Editing a nanobody against a muconolactone isomerase domain-containing protein

A tyrosine on a helix, among leucines and flanked by charged residues, is the most distinctive feature of this site. The target is a muconolactone isomerase domain-containing protein from unclassified Ignavibacteria, possibly a single domain of it. All structures and outcomes here are computed by comparing predicted interfaces, and none is measured.

Target sequence: MDMKEFMATISLPEVISEEYIERIPAQKEYIGKLVSQKKITSYALSSDKTKLWRTFSVNSKEEIRELLLEFPLYLCMDIEIDGLLFHENTKLLFPQLFFN

Starting nanobody: QVQLVESGGGVVQPGRSLRLSCAASGSLSNVRIMGWYRQAPGKQRELVASIRLSTGVTNYADSVKGRFTISRDNSKNTMYLQMNSLKPEDTAVYYCYALSAYFDENGRLQKYEYWGQGTQVTVSS

A model of the two together, with the target as the first chain:
């Protein structure tokens, strides 16, 4: 089966609780695992740090839902998932242009 | 819709044990966390113990670590709190708690909390 791509739009809390801070190390570890498995393929954080976008390459919509529900911080987040017809990172397409 | 019914509360002497039960019914497929909260007179409701159903990972308040154990029986949709070495400061109404979470048709995360009616635990000589 072909891999499917999704965008998770994550709204982060404006007020940072002690519970949120305590879970950051576990969140970072879990994200690192998903990046190493090539399941998270890109991400961006808004300049005010309230919004995080993550792209996923997974087998199904059910898979991304399960992955997001295992985020240590998901209870502190509002999350919206959109399917992507296409996702492209131009830096990866033209790496020699950035070095010359 | 999730319904939670507690049982097992009572009056006991310090140092004794009680086991609380919480029977869960209704639409349980999206329940992700279950747990116990308590509220003593004049105090805020506080977490006692919780369990993440997908992993079995538990969390305990510092005041009960080593004395209380949360567990569940998947075949009966029942959660338990074993309370050992009870102290007068454990006197409270104990509430069963459940959190359901799921992604709806529009891909948005929905979260709903459910509470039982509470069962009284009184620890006194």
């Amino acid at each position: 089966m072909d891999m499917k791509e999704f965008m998770a739009t994550i709204s982060l809390p404006e007020v940072i609780s002690e519970e949120y801070i305590e879970r950051i190390p576990a969140q970072k570890e879990y994200i690192g695992k998903l990046v190493s498995q090539k399941k998270i393929t890109s991400y961006a954080l808004s300049s005010d740090k309230t919004k995080l976008w993550r792209t996923f390459s997974v087998n199904s919509k059910e898979e991304i839902r399960e992955l997001l529900l295992e985020f240590p911080l998901y209870l502190c987040m509002d999350i919206e998932i959109d399917g992507l017809l296409f996702h492209e990172n131009t830096k990866l397409l033209f790496p020699q242009l950035f070095f010359n | 819709q999730v319904q939670l019914v507690e049982s097992g509360g009572g009056v006991v002497q310090p140092g004794r044990s009680l086991r609380l039960s919480c029977a869960a019914s209704g639409s349980l497929s999206n329940v992700r966390i279950m747990g116990w909260y308590r509220q003593a007179p004049g105090k805020q409701r506080e977490l006692v113990a919780s369990i993440r159903l997908s992993t079995g990972v538990t969390n305990y308040a510092d005041s009960v670590k080593g004395r209380f154990t949360i567990s569940r029986d998947n075949s009966k949709n029942t959660m338990y709190l074993q309370m050992n070495s009870l102290k007068p400061e454990d006197t409270a109404v104990y509430y069963c708690y459940a959190l359901s979470a799921y992604f709806d048709e529009n891909g948005r995360l929905q979260k709903y909390e459910y509470w039982g009616q509470g069962t009284q635990v009184t620890v006194s000589s």

Numbering runs sequentially along each chain, with no antibody scheme. The tyrosine is target Y74. The binder's CDR3 lies against it and neighbouring L75, sets F103 among target R65, L68, L69, I79 and I81, and forms backbone hydrogen bonds with the strand bearing I79 and I81. Each candidate edits the binder and is compared with the parent sequence, the best design so far.

Q: What follows from L99→V and K111→L, both in CDR3?

A: Computed binding goes down, and the parent sequence stays. The shorter V99 hardly reaches target L75. L111 rests against target Y74 and L75 but cannot make lysine's hydrogen bonds to the backbone of L75 and M77. Either loss could matter, and a new salt bridge from binder R32 to target E66 does not compensate.

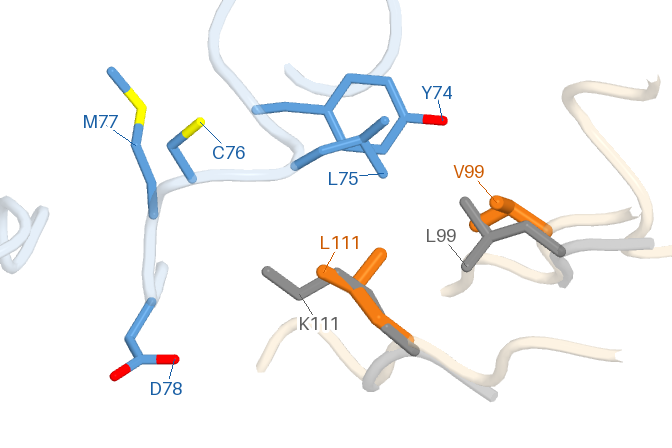
L99→V and K111→L near target Y74, L75 and M77, with old side chains gray, new ones orange and target residues blue. Here and below, any dashes link polar atoms that lie close in one sampled model; the text counts only contacts that most of the models share.

Q: How do I33→V in CDR1 and L109→F in CDR3 fare?

A: The pair is predicted to be severely damaging, with no reliable binding pose. In the parent sequence, I33 touches target L75, while L109 lies against target I79 and pairs with its backbone. Valine may leave a gap, or phenylalanine may crowd the strand.

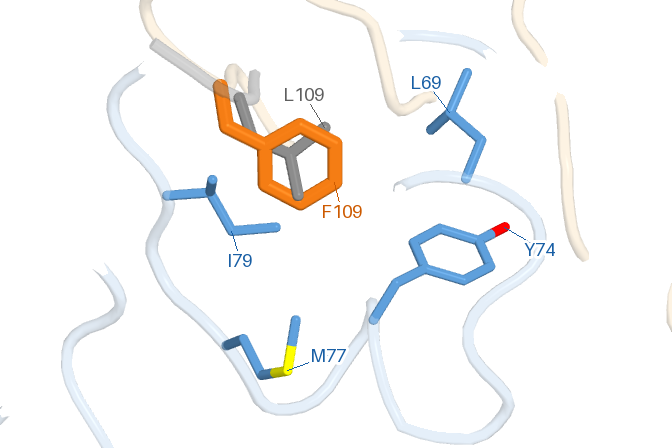
L109→F beside target L69, Y74, M77 and I79.

Q: What about N106→W and G107→Y in CDR3?

A: This candidate scores far below the parent sequence and cannot be placed with confidence. N106 only grazes target E80 and I81, but G107 makes a backbone hydrogen bond with I81. Adjacent bulky rings may disturb that pairing.

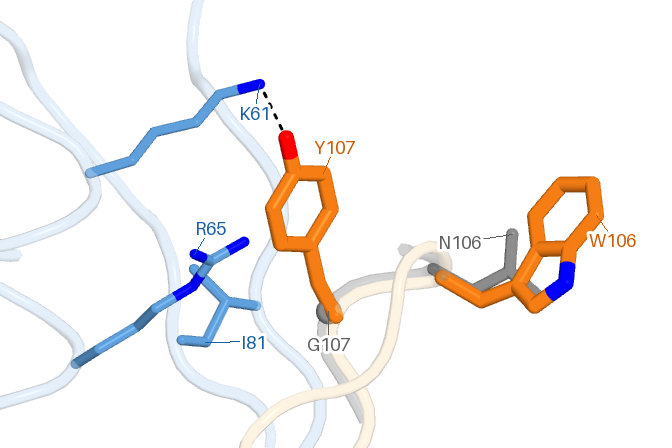
N106→W and G107→Y near target K61, R65 and I81.

Q: Do R108→K and E113→D in CDR3 change the prediction?

A: They are predicted to be tolerated, with no clear gain, so neither is kept. Lysine lies against target E80 as arginine does and preserves the charge. Neither acid at 113 holds a lasting target contact.

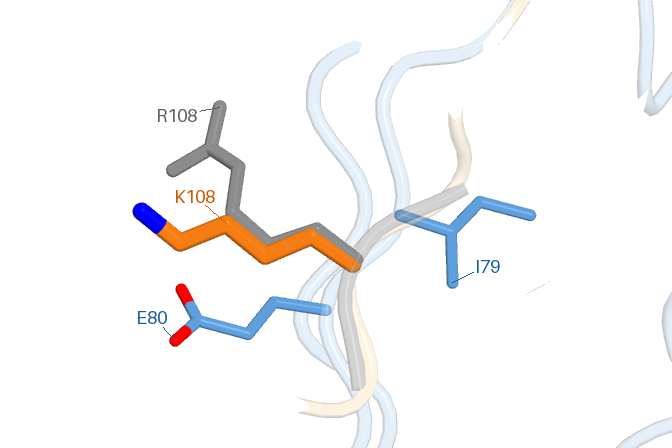
R108→K beside target I79 and E80.

Q: What happens when F103→M accompanies K111→L in CDR3?

A: Computed binding goes down sharply, and the pose becomes uncertain. K111→L retains a pose in the first candidate, so suspicion falls on F103→M. Flexible methionine may fill the hydrophobic patch around target L68, L69, I79 and I81 less well than a ring.

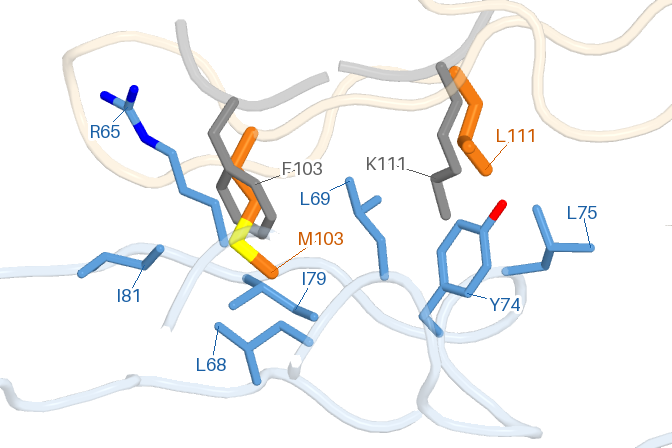
F103→M and K111→L laid onto the parent sequence's pose, near target L68, L69, Y74, L75, I79 and I81.

Q: Where do R32→V in CDR1 and L99→W in CDR3 lead?

A: The result scores far below the parent sequence, without a dependable pose. R32 only brushes target L69 and Y74, whereas L99 sits against target L75. Tryptophan may be too large there, though losing arginine's charge could also contribute.

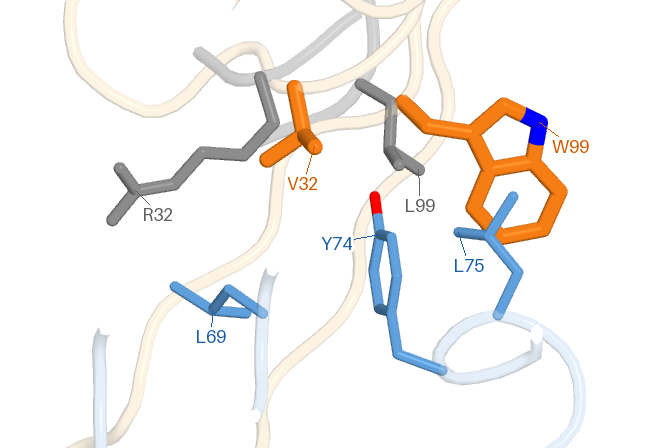
R32→V and L99→W near target L69, Y74 and L75.

Q: What is the effect of T55→I in CDR2 and R108→S in CDR3?

A: Computed binding is essentially unchanged, and the parent sequence stays. Either residue at 55 just skims target E70. Serine replaces arginine's packing against target E80 with a hydrogen bond, suggesting that position 108 need not be long or positive.

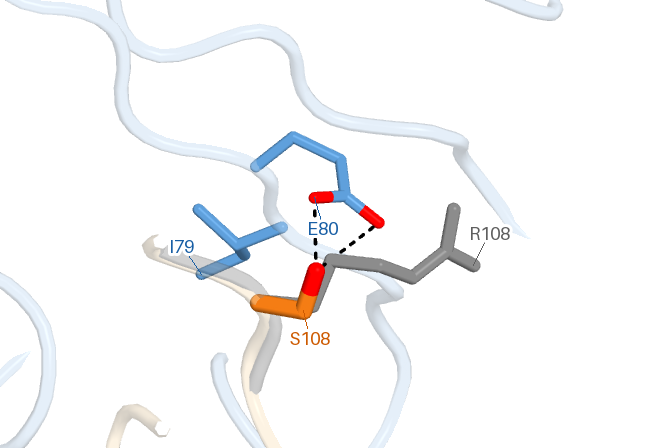
R108→S beside target I79 and E80.

Q: How does the design respond to N59→E in CDR2 and L99→N in CDR3?

A: Computed binding goes up, and both edits are carried forward. Position 59, previously without a stable contact, now forms a salt bridge with target R23. N99 keeps the contact with target L75 and adds a hydrogen bond to Y74, which leucine's side chain cannot offer. Binder I33 and K111 also engage Y74. The edits' separate shares are unknown.

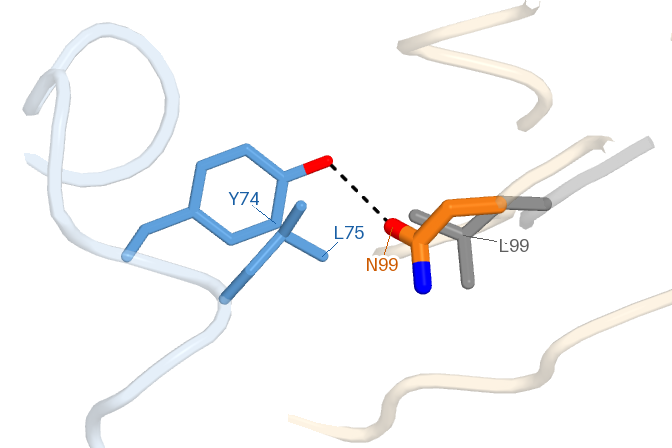
L99→N beside target Y74 and L75.

Q: What comes of R108→Q and L109→K in CDR3?

A: They are predicted to be heavily damaging, and no trustworthy pose emerges. R108 has a salt bridge to target E80 in this parent sequence, which glutamine cannot keep. Since serine is tolerated there earlier, the likelier problem is lysine's charge beside hydrophobic target I79.

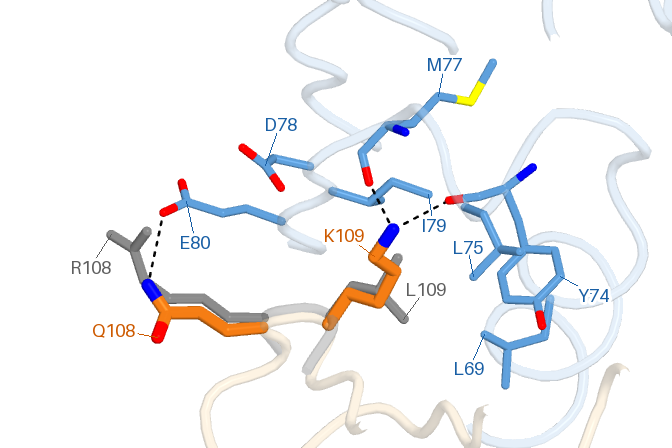
R108→Q and L109→K near target L69, Y74, I79 and E80.

Q: How do R32→Q in CDR1 and A101→Y in CDR3 compare?

A: They score far below the parent sequence, leaving the pose unresolved. R32 makes only glancing contact here, while little A101 sits directly against target Y74. A tyrosine may not fit, but neither edit is tested alone.

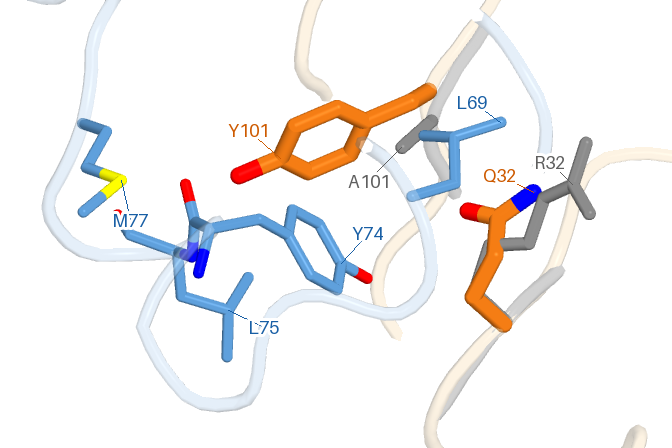
R32→Q and A101→Y laid onto the parent sequence's pose, near target L69, Y74, L75 and M77.

Q: What do L109→W and K111→F do in CDR3?

A: Computed binding goes down steeply, with no credible pose. Phenylalanine cannot donate K111's hydrogen bonds to the backbone of target Y74, L75 and M77, and tryptophan may overfill the space beside target I79.

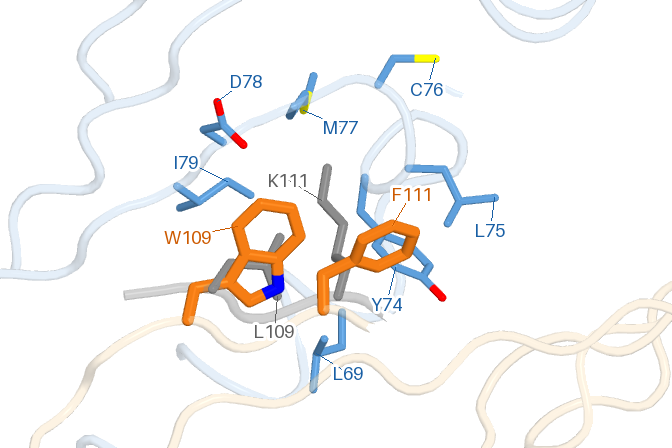
L109→W and K111→F laid onto the parent sequence's pose, near target Y74, L75, M77 and I79.

Q: What results from I33→F in CDR1 and G107→D in CDR3?

A: The pair is predicted to be advantageous and joins the parent sequence. D107 keeps the backbone hydrogen bond with target I81 and adds salt bridges to K61 and R65, so glycine is not required. F33 still touches target L75 and trades Y74 for R23. Binder framework residues Y37 and L47 now reach target E19, and R32 meets L69, while R52 leaves Y74. Charge pairing plausibly helps, although the ring may contribute too.

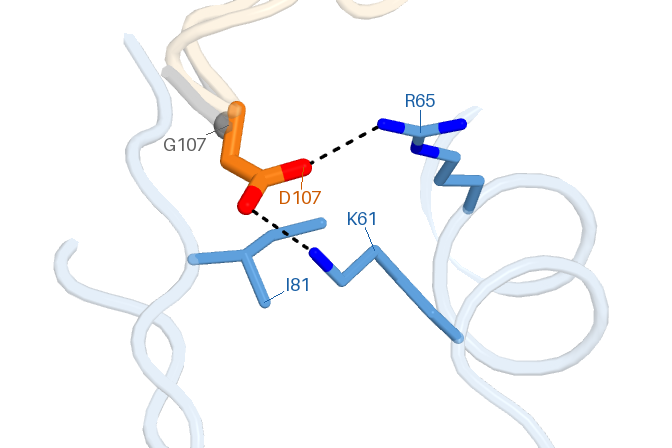
G107→D beside target K61, R65 and I81.

Q: How do S50→D in CDR2 and L109→Q in CDR3 turn out?

A: This candidate scores far below the parent sequence. D50 turns a faint contact with target R23 into a salt bridge. Q109 hydrogen-bonds to the backbone of target Y74, M77 and I79, but the backbone-to-backbone pairing with I79 disappears. Binder F33 also loses target L75, and L47 loses E19. The added polar bonds apparently do not repay the disturbed fit.

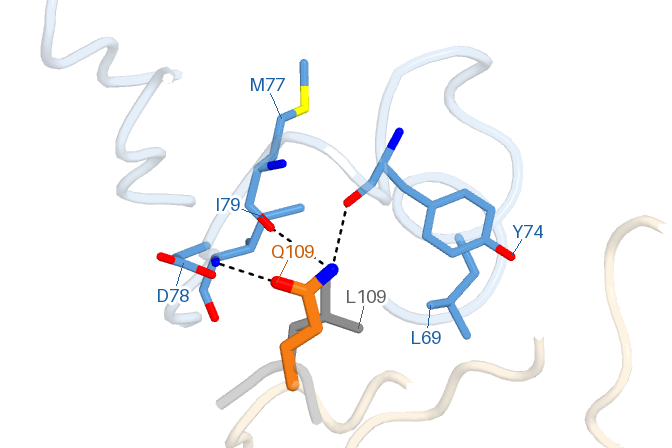
L109→Q near target L69, Y74, M77 and I79.

Q: What follows from R52→A and E59→S in CDR2?

A: Computed binding goes down by a wide margin, and both positions lose steady contact. Alanine removes R52's potentially repulsive closeness to target R23, but also its packing and hydrogen bond with target P72. Serine gives up the salt bridge to R23. These losses seem to outweigh any relief.

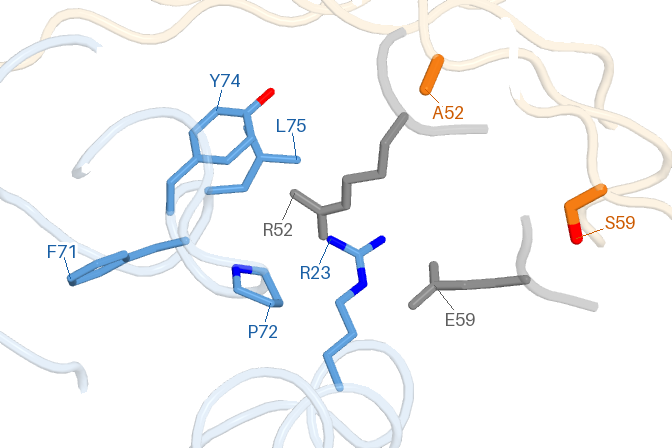
R52→A and E59→S near target R23, F71 and P72.

Q: What about R32→Q in CDR1 with E59→N in CDR2?

A: They are predicted to be strongly damaging. In this parent sequence, R32 forms salt bridges with target E66 and E70 and touches L69 and Y74; glutamine keeps only Y74. N59 lets go of target R23, and the framework contacts with E19 vanish. Lost charge pairing is the likely cause.

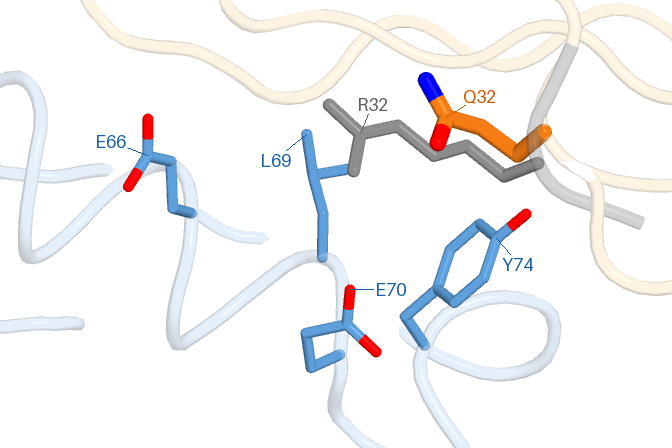
R32→Q near target E66, L69, E70 and Y74.

Q: How do S54→R in CDR2 and E113→D in CDR3 fare?

A: This candidate scores above the parent sequence, and both edits are kept. Position 54 exchanges a hydrogen bond to target E70 for packing against it and a salt bridge to E66, while binder K111 stops leaning on target L75. D113 makes no lasting contact and appears earlier in a neutral candidate, so arginine probably supplies the gain.

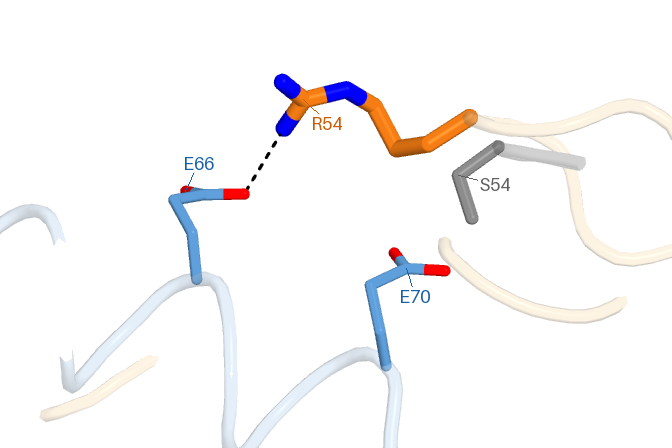
S54→R beside target E66 and E70.

That last candidate is the best overall, carrying I33→F, S54→R, N59→E, L99→N, G107→D and E113→D. It scores far above the start, with a confidently predicted interface.

Final nanobody: QVQLVESGGGVVQPGRSLRLSCAASGSLSNVRFMGWYRQAPGKQRELVASIRLRTGVTEYADSVKGRFTISRDNSKNTMYLQMNSLKPEDTAVYYCYANSAYFDENDRLQKYDYWGQGTQVTVSS

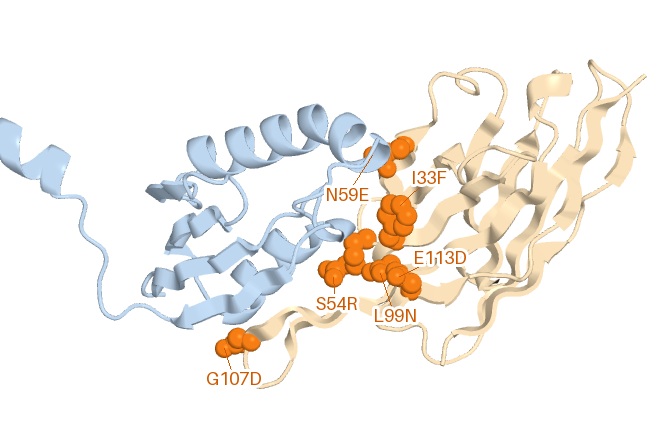
The final complex, with the target pale blue, the binder pale orange and side chains that differ from the start as orange spheres.

For this target, the predictions favor a close-fitting CDR3: aromatic F103 in the hydrophobic patch, L109 against target I79, and backbone pairing from binder positions 107 and 109. Around target Y74 and L75, they favor small A101, polar N99, aromatic F33, and K111 donating hydrogen bonds to the backbone. Around this core, they favor complementary charges: binder R32 and R54 facing target E66 and E70, E59 facing R23, and D107 facing K61 and R65, with binder R52 retained beside target P72. Positions 55, 108 and 113 appear more permissive.

The predictions argue against replacing L109, removing those charges, or placing bulky rings at 99, 101, 106, 107 or 111. Because every candidate combines edits, these preferences for individual positions remain inferences.